User: The target is a valyl-tRNA synthetase tRNA-binding arm domain-containing protein from Oceanospirillaceae.

Target sequence: MEVDIRMPELKDKGQEIARIHEEVARLEDEIHRISNKLNNEGFISRVPAAMIEKEQKKRSAFLKKQEKLKEMLTTISG

Starting nanobody, numbered sequentially: QVQLVESGGGLVQPGRSLRLSCAASGYTISTKSIAWYRQAPGKQRELVASIYSGGSTFYADSVKGRFTISRDNGKNTVYLQMNSLKPEDTAVYYCNVHLPKYWGQGTQVTVSS

Predicted structure:
Amino acid sequence: MEVDIRMPELKDKGQEIARIHEEVARLEDEIHRISNKLNNEGFISRVPAAMIEKEQKKRSAFLKKQEKLKEMLTTISG
Amino acid sequence: QVQLVESGGGLVQPGRSLRLSCAASGYTISTKSIAWYRQAPGKQRELVASIYSGGSTFYADSVKGRFTISRDNGKNTVYLQMNSLKPEDTAVYYCNVHLPKYWGQGTQVTVSS
């Protein structure tokens, strides 16, 4: 069974928009998961500061990537 | 078991309105990204509108200003308000969740004089 997972330079505007939407949605789920962890007093009180900083940096990176993807959605559709 | 059920489609005249519903069961949609897609005969499925967990939305250019996506967490339902309908909006409309990836069976919207 063949699965086509490589569509990076599609000229079909609609397929590219759908692909970008799905990545924005995935990043939203990841950002939500990290934010829940960082808002959990049990986690915050039990882990080293370096671990907290690692989670914060990961969230920041996902937020930056997500914002760039949202900009791409606007540019492609607009 | 996750199920998404679209409803609210029908036959309407151009310029009229319809409100589509996507009711979820076995899955809580309140914090999830939900999208509406449509597929017309002989065409590929296209993204119409999406609502993200943070509340931000996206609309395809062809529907921007006419369609509004919204969410009722109390009813575990997402809506697509479709105003100023055009013949070009004729399609089967599907709702979709990303993780896990599920599609509804679709609801037919036909815009014809």

Every structure and outcome here is a model's prediction, not a laboratory measurement.

What happens on changing the binder's serine 53 to glycine, in CDR2?

Expert: The mutant ranks about the same. Ser53 hydrogen-bonds to the target's Glu28, and glycine still does so through its backbone, so the hydroxyl seems dispensable. The starting design remains the template.

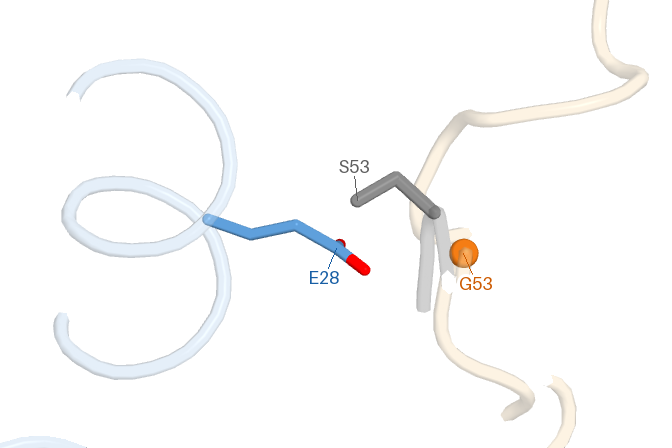
Serine 53 to glycine beside Glu28, with the old side chain gray, the new one orange and target residues blue. The close-ups each come from a single predicted structure, whose polar contacts are dashed; some don't hold up in repeat predictions, and the text doesn't count them.

User: What about serine 56 to phenylalanine, also in CDR2?

Expert: This swap is predicted to improve binding. Serine only grazes the target's Lys70, whereas phenylalanine rests against it, probably using the lysine's long hydrocarbon stem. The mutant becomes the template.

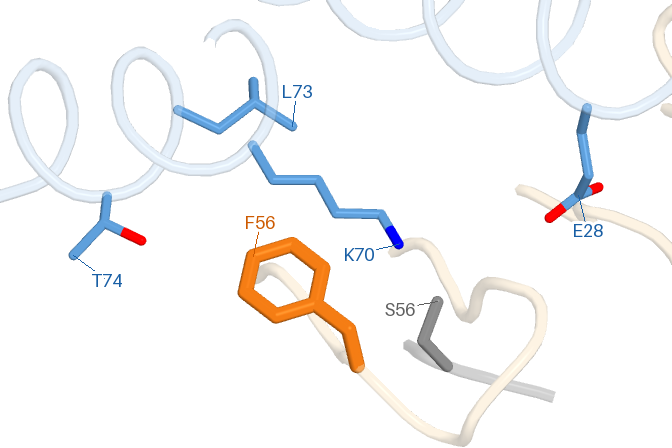
Serine 56 to phenylalanine near the target's Glu28, Lys70, Leu73 and Thr74.

User: And alanine 35 to asparagine, in CDR1?

Expert: It ranks far worse. Ala35 sits against the target's His21, and with asparagine the model cannot place the binder reliably. A larger, polar group may not fit there.

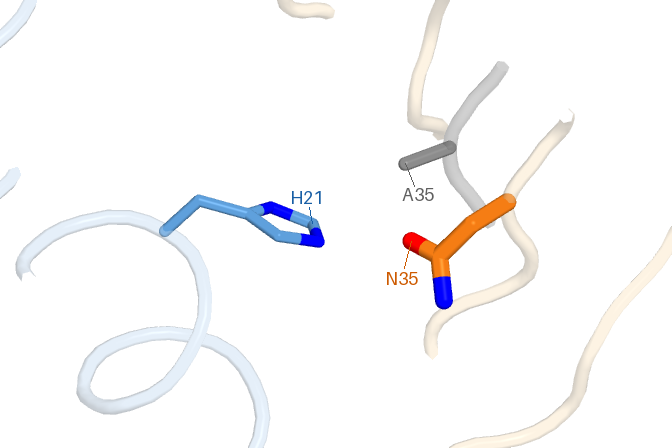
Alanine 35 to asparagine beside the target's His21.

User: How does serine 53 to aspartate fare?

Expert: It is expected to help, and joins the template. Aspartate keeps serine's backbone hydrogen bond and packing with the target's Glu28, and adds both kinds of contact with His32, a plausible partner for a carboxylate. Meanwhile, the binder's Leu99 replaces His98 against the target's Arg26.

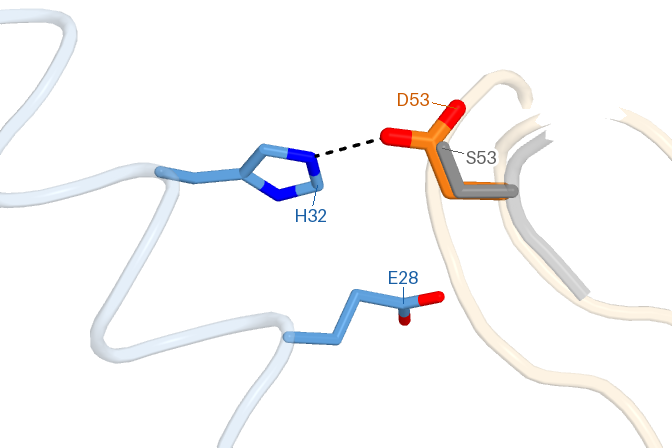
Serine 53 to aspartate with the target's Glu28 and His32.

User: What does tyrosine 52 to asparagine do in CDR2?

Expert: It is predicted to destabilize the complex severely. Tyr52 hydrogen-bonds to the target's His21 and lies against His21, Val24 and Leu73. Asparagine, probably too small to cover that surface, yields no dependable binding arrangement.

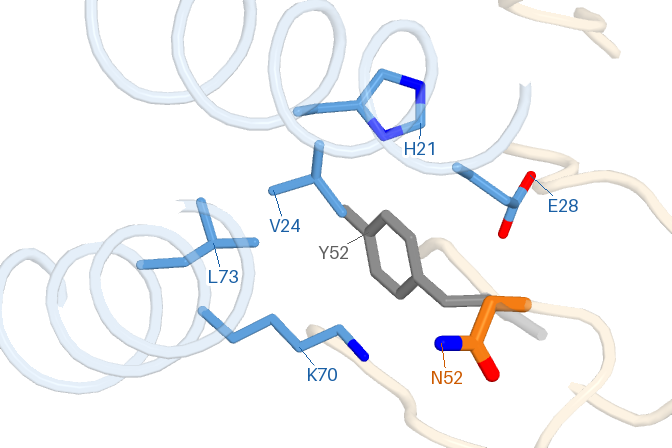
Tyrosine 52 to asparagine, overlaid on the template's pose near the target's His21, Val24 and Leu73.

User: And aspartate 53 to asparagine?

Expert: That ranks worse. Asparagine retains the contacts with the target's Glu28 but loses His32, and the binder's Leu99 leaves the target's Arg26. The two side chains have similar shapes, which suggests the carboxylate matters.

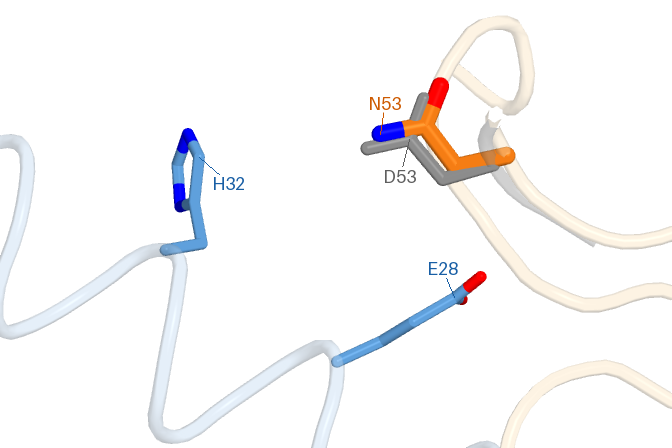
Aspartate 53 to asparagine with the target's Glu28 and His32.

User: What if we return phenylalanine 56 to serine?

Expert: Expect it to hurt badly. Packing against the target's Lys70 dwindles to a glancing touch. The binder's His98 and Leu99 gain contacts with the target's Arg26 and Asp29, respectively, but these apparently cannot replace the ring.

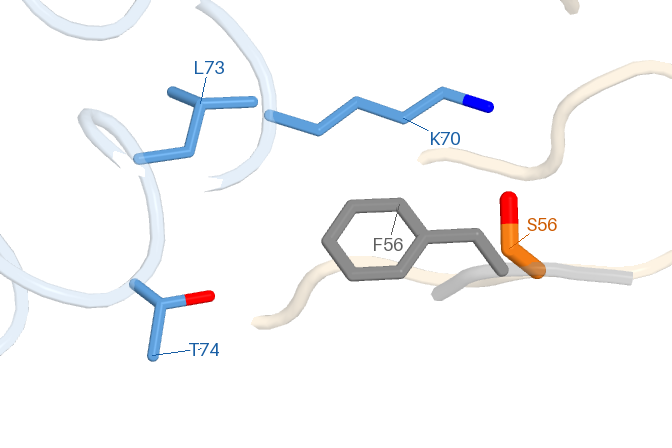
Phenylalanine 56 to serine near the target's Lys70, Leu73 and Thr74.

User: How about serine 33 to tryptophan, in CDR1?

Expert: The mutant ranks far below the template. Ser33 nestles against the target's Ala25 and hydrogen-bonds to Glu28, with one bond involving backbone. Tryptophan leaves the docking uncertain, likely because its bulk crowds this close approach.

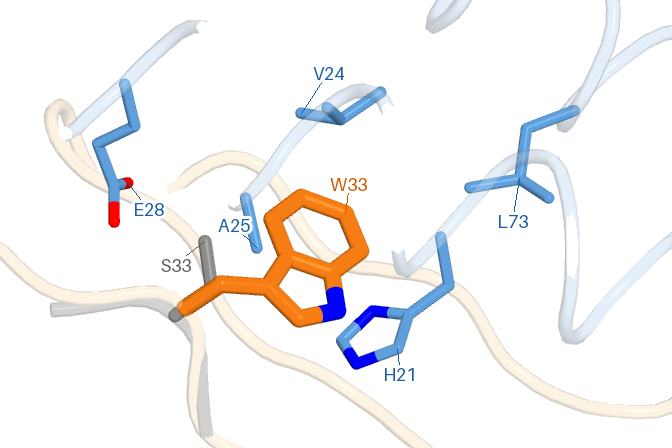
Serine 33 to tryptophan, overlaid on the template's pose near the target's His21, Ala25 and Glu28.

User: What comes of histidine 98 to tyrosine, in CDR3?

Expert: The ranking is essentially unchanged. Either ring lies against the target's Glu22 and Ala25, so tyrosine seems to offer nothing extra. The template keeps histidine.

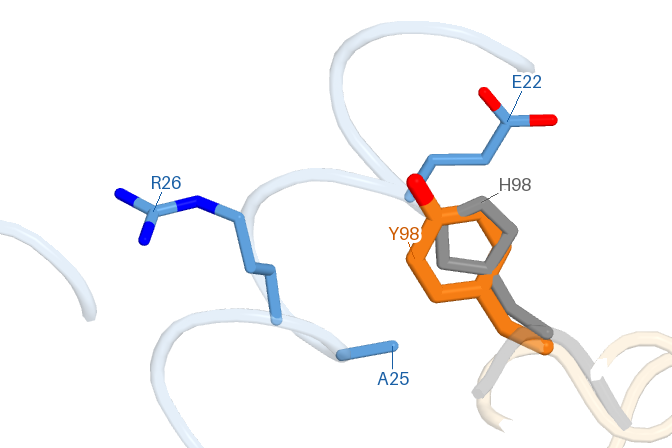
Histidine 98 to tyrosine beside the target's Glu22, Ala25 and Arg26.

User: And threonine 31 to serine, in CDR1?

Expert: It is predicted to be neutral. Both residues only brush the target's Glu28 and His32. Elsewhere, the binder's His98 gains a hydrogen bond to the target's Glu22 backbone, while Asp53 loses packing against the target's His32. Threonine stays.

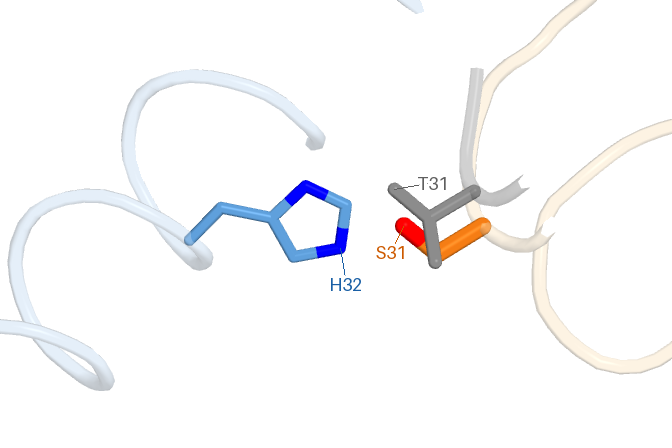
Threonine 31 to serine near the target's His32.

User: What about phenylalanine 56 to tyrosine?

Expert: This is predicted to impair binding sharply. Tyrosine keeps the contact with the target's Lys70, adds packing against Glu67 and Glu71, and hydrogen-bonds to Glu67. The binder's Gln44 also bonds to the target's Gln15. However, Asp53 loses its hydrogen bonds to the target's Glu28 and His32, so accommodating the hydroxyl may shift CDR2.

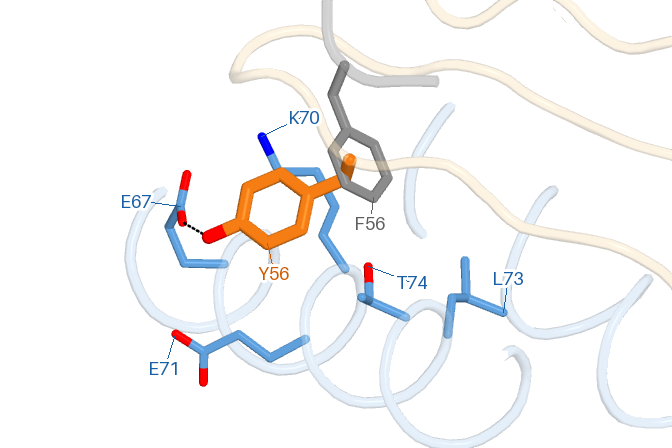
Phenylalanine 56 to tyrosine among the target's Glu67, Lys70 and Glu71.

User: How does phenylalanine 58 to methionine do, further along CDR2?

Expert: It ranks much worse. Phe58 spans the target's Ile17, Leu73 and Ser77, while methionine misses Leu73. Despite new contacts from the binder's Lys64, His98 and Leu99, Asp53 loses hold of the target's His32. A flexible chain seems a poor substitute for the flat ring.

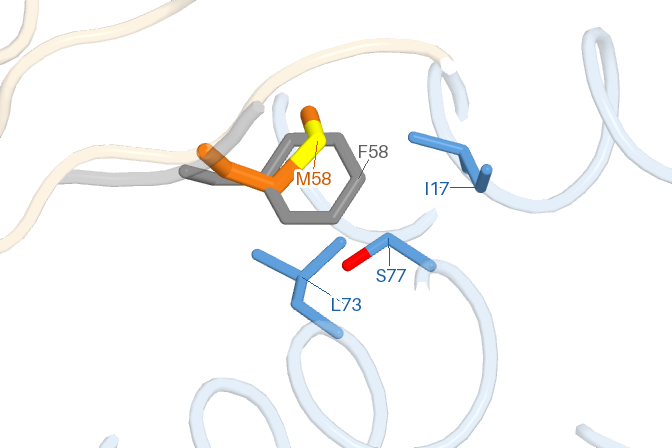
Phenylalanine 58 to methionine with the target's Ile17, Leu73 and Ser77.

User: And phenylalanine 58 to tyrosine?

Expert: The swap is expected to hurt. Tyrosine touches the same three target residues, so the contacts do not explain the drop. Its hydroxyl may be unwelcome on this largely nonpolar patch.

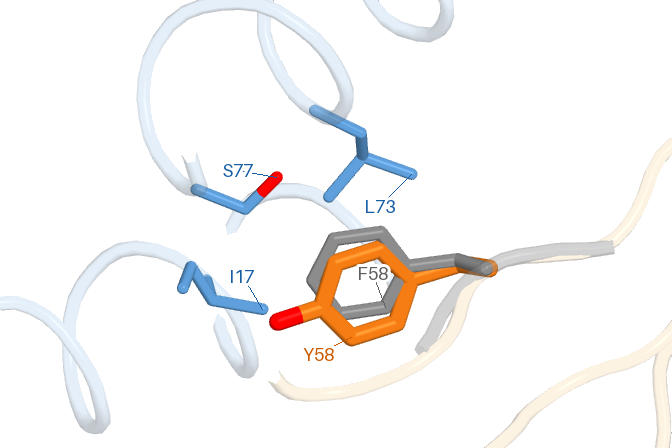
Phenylalanine 58 to tyrosine with the target's Ile17, Leu73 and Ser77.

User: What happens with phenylalanine 56 to leucine?

Expert: It ranks far worse. Leucine still meets the target's Lys70, and the binder's Tyr37 and Leu47 gain contacts, but Asp53 again loses its hydrogen bonds to the target's Glu28 and His32. Being hydrophobic appears insufficient at position 56, where shape may matter too.

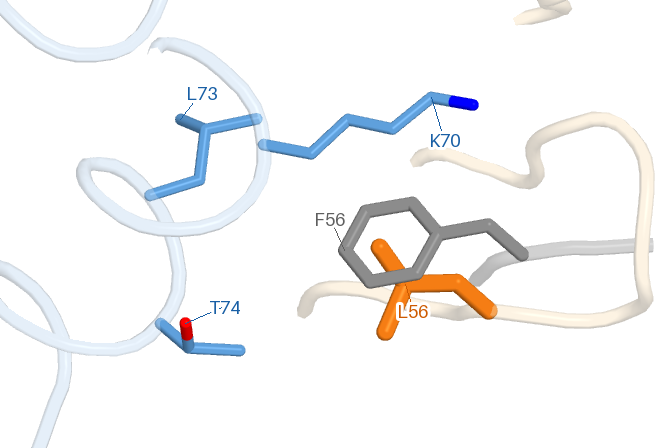
Phenylalanine 56 to leucine near the target's Lys70, Leu73 and Thr74.

User: How about tyrosine 52 to glutamine?

Expert: Binding is predicted to be greatly impaired. Tyrosine's contacts with the target's His21, Val24 and Leu73 give way to an unreliable model of the complex. As with asparagine, an amide seems unable to replace the broad ring.

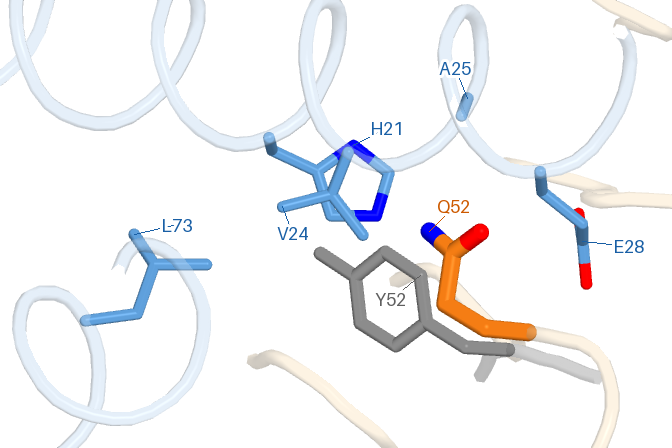
Tyrosine 52 to glutamine, overlaid on the template's pose near the target's His21, Val24 and Leu73.

User: And serine 33 to lysine?

Expert: This mutant also ranks far lower. Serine fits against the target's Ala25 and Glu28, but lysine gives no convincing placement, although its charge complements glutamate. Together with tryptophan, that points to limited room.

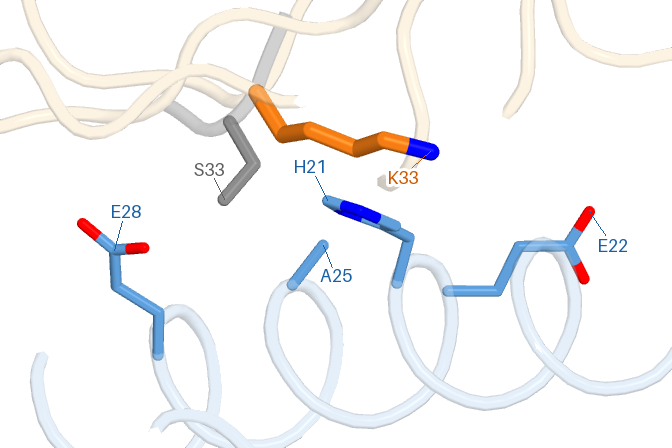
Serine 33 to lysine, overlaid on the template's pose near the target's Glu22, Ala25 and Glu28.

User: What does phenylalanine 56 to glutamate do?

Expert: It is predicted to destabilize the complex considerably. Glutamate keeps the packing against the target's Lys70 and adds a salt bridge, but lies close to the negatively charged Glu67. The binder's Tyr52 gains contact with that lysine, and Asp53 loses packing against the target's His32. Repulsion and loss of the ring probably outweigh the bridge.

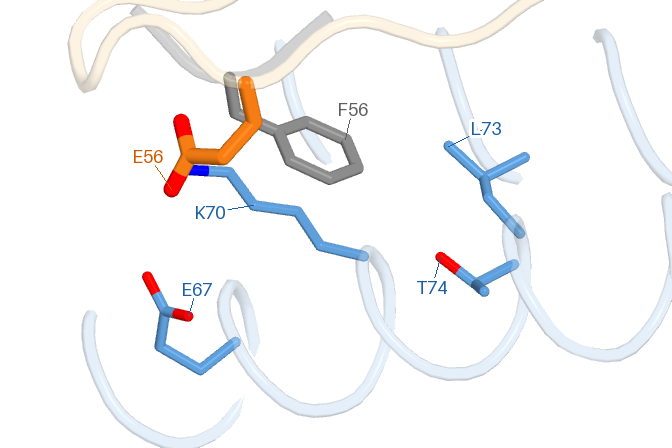
Phenylalanine 56 to glutamate near the target's Glu67 and Lys70.

User: What about leucine 99 to valine, in CDR3?

Expert: It ranks better and becomes the template. Leucine rests on the target's Arg26, while valine touches both Arg26 and Asp29. The shorter, branched side chain may let the loop settle closer to the helix.

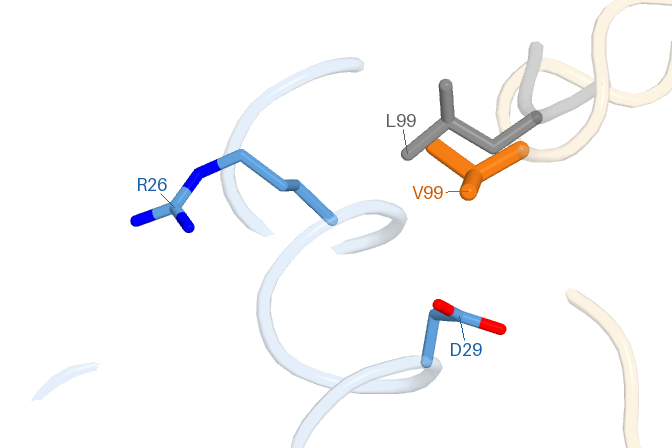
Leucine 99 to valine beside the target's Arg26 and Asp29.

User: Which design is best overall?

Expert: The one combining serine 56 to phenylalanine, serine 53 to aspartate and leucine 99 to valine. It ranks far above the start, though confidence in its predicted interface is moderate.

Final sequence: QVQLVESGGGLVQPGRSLRLSCAASGYTISTKSIAWYRQAPGKQRELVASIYDGGFTFYADSVKGRFTISRDNGKNTVYLQMNSLKPEDTAVYYCNVHVPKYWGQGTQVTVSS

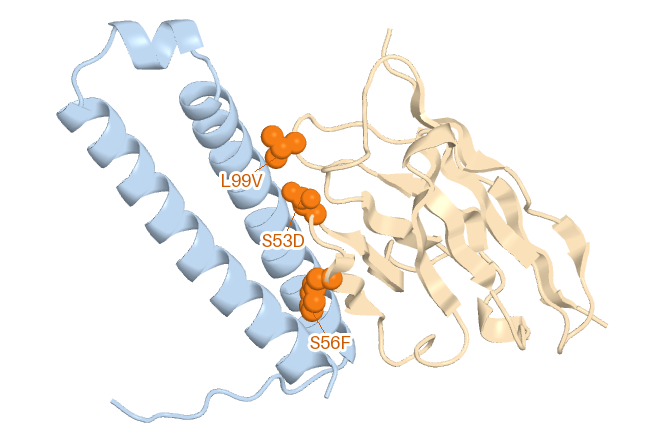
The final complex, with the target pale blue, the binder pale orange and the changed side chains as orange spheres.

User: What does this target want from a binder?

Expert: The predictions favor three aromatic side chains in CDR2: Tyr52 against the target's His21, Val24 and Leu73, Phe56 against its Lys70, and Phe58 across its Ile17, Leu73 and Ser77. They also favor Asp53 reaching the target's His32, compact Val99 against its Arg26 and Asp29, and small Ser33 and Ala35 facing its Ala25 and His21. Binder positions 31 and 98 each tolerate the one swap tried.

They disfavor larger residues at binder positions 33 and 35, amides at 52 and 53, and every tested replacement for the two phenylalanines, even tyrosine. New contacts are no guarantee of a better ranking, especially when Asp53's hydrogen bonds are lost along the way.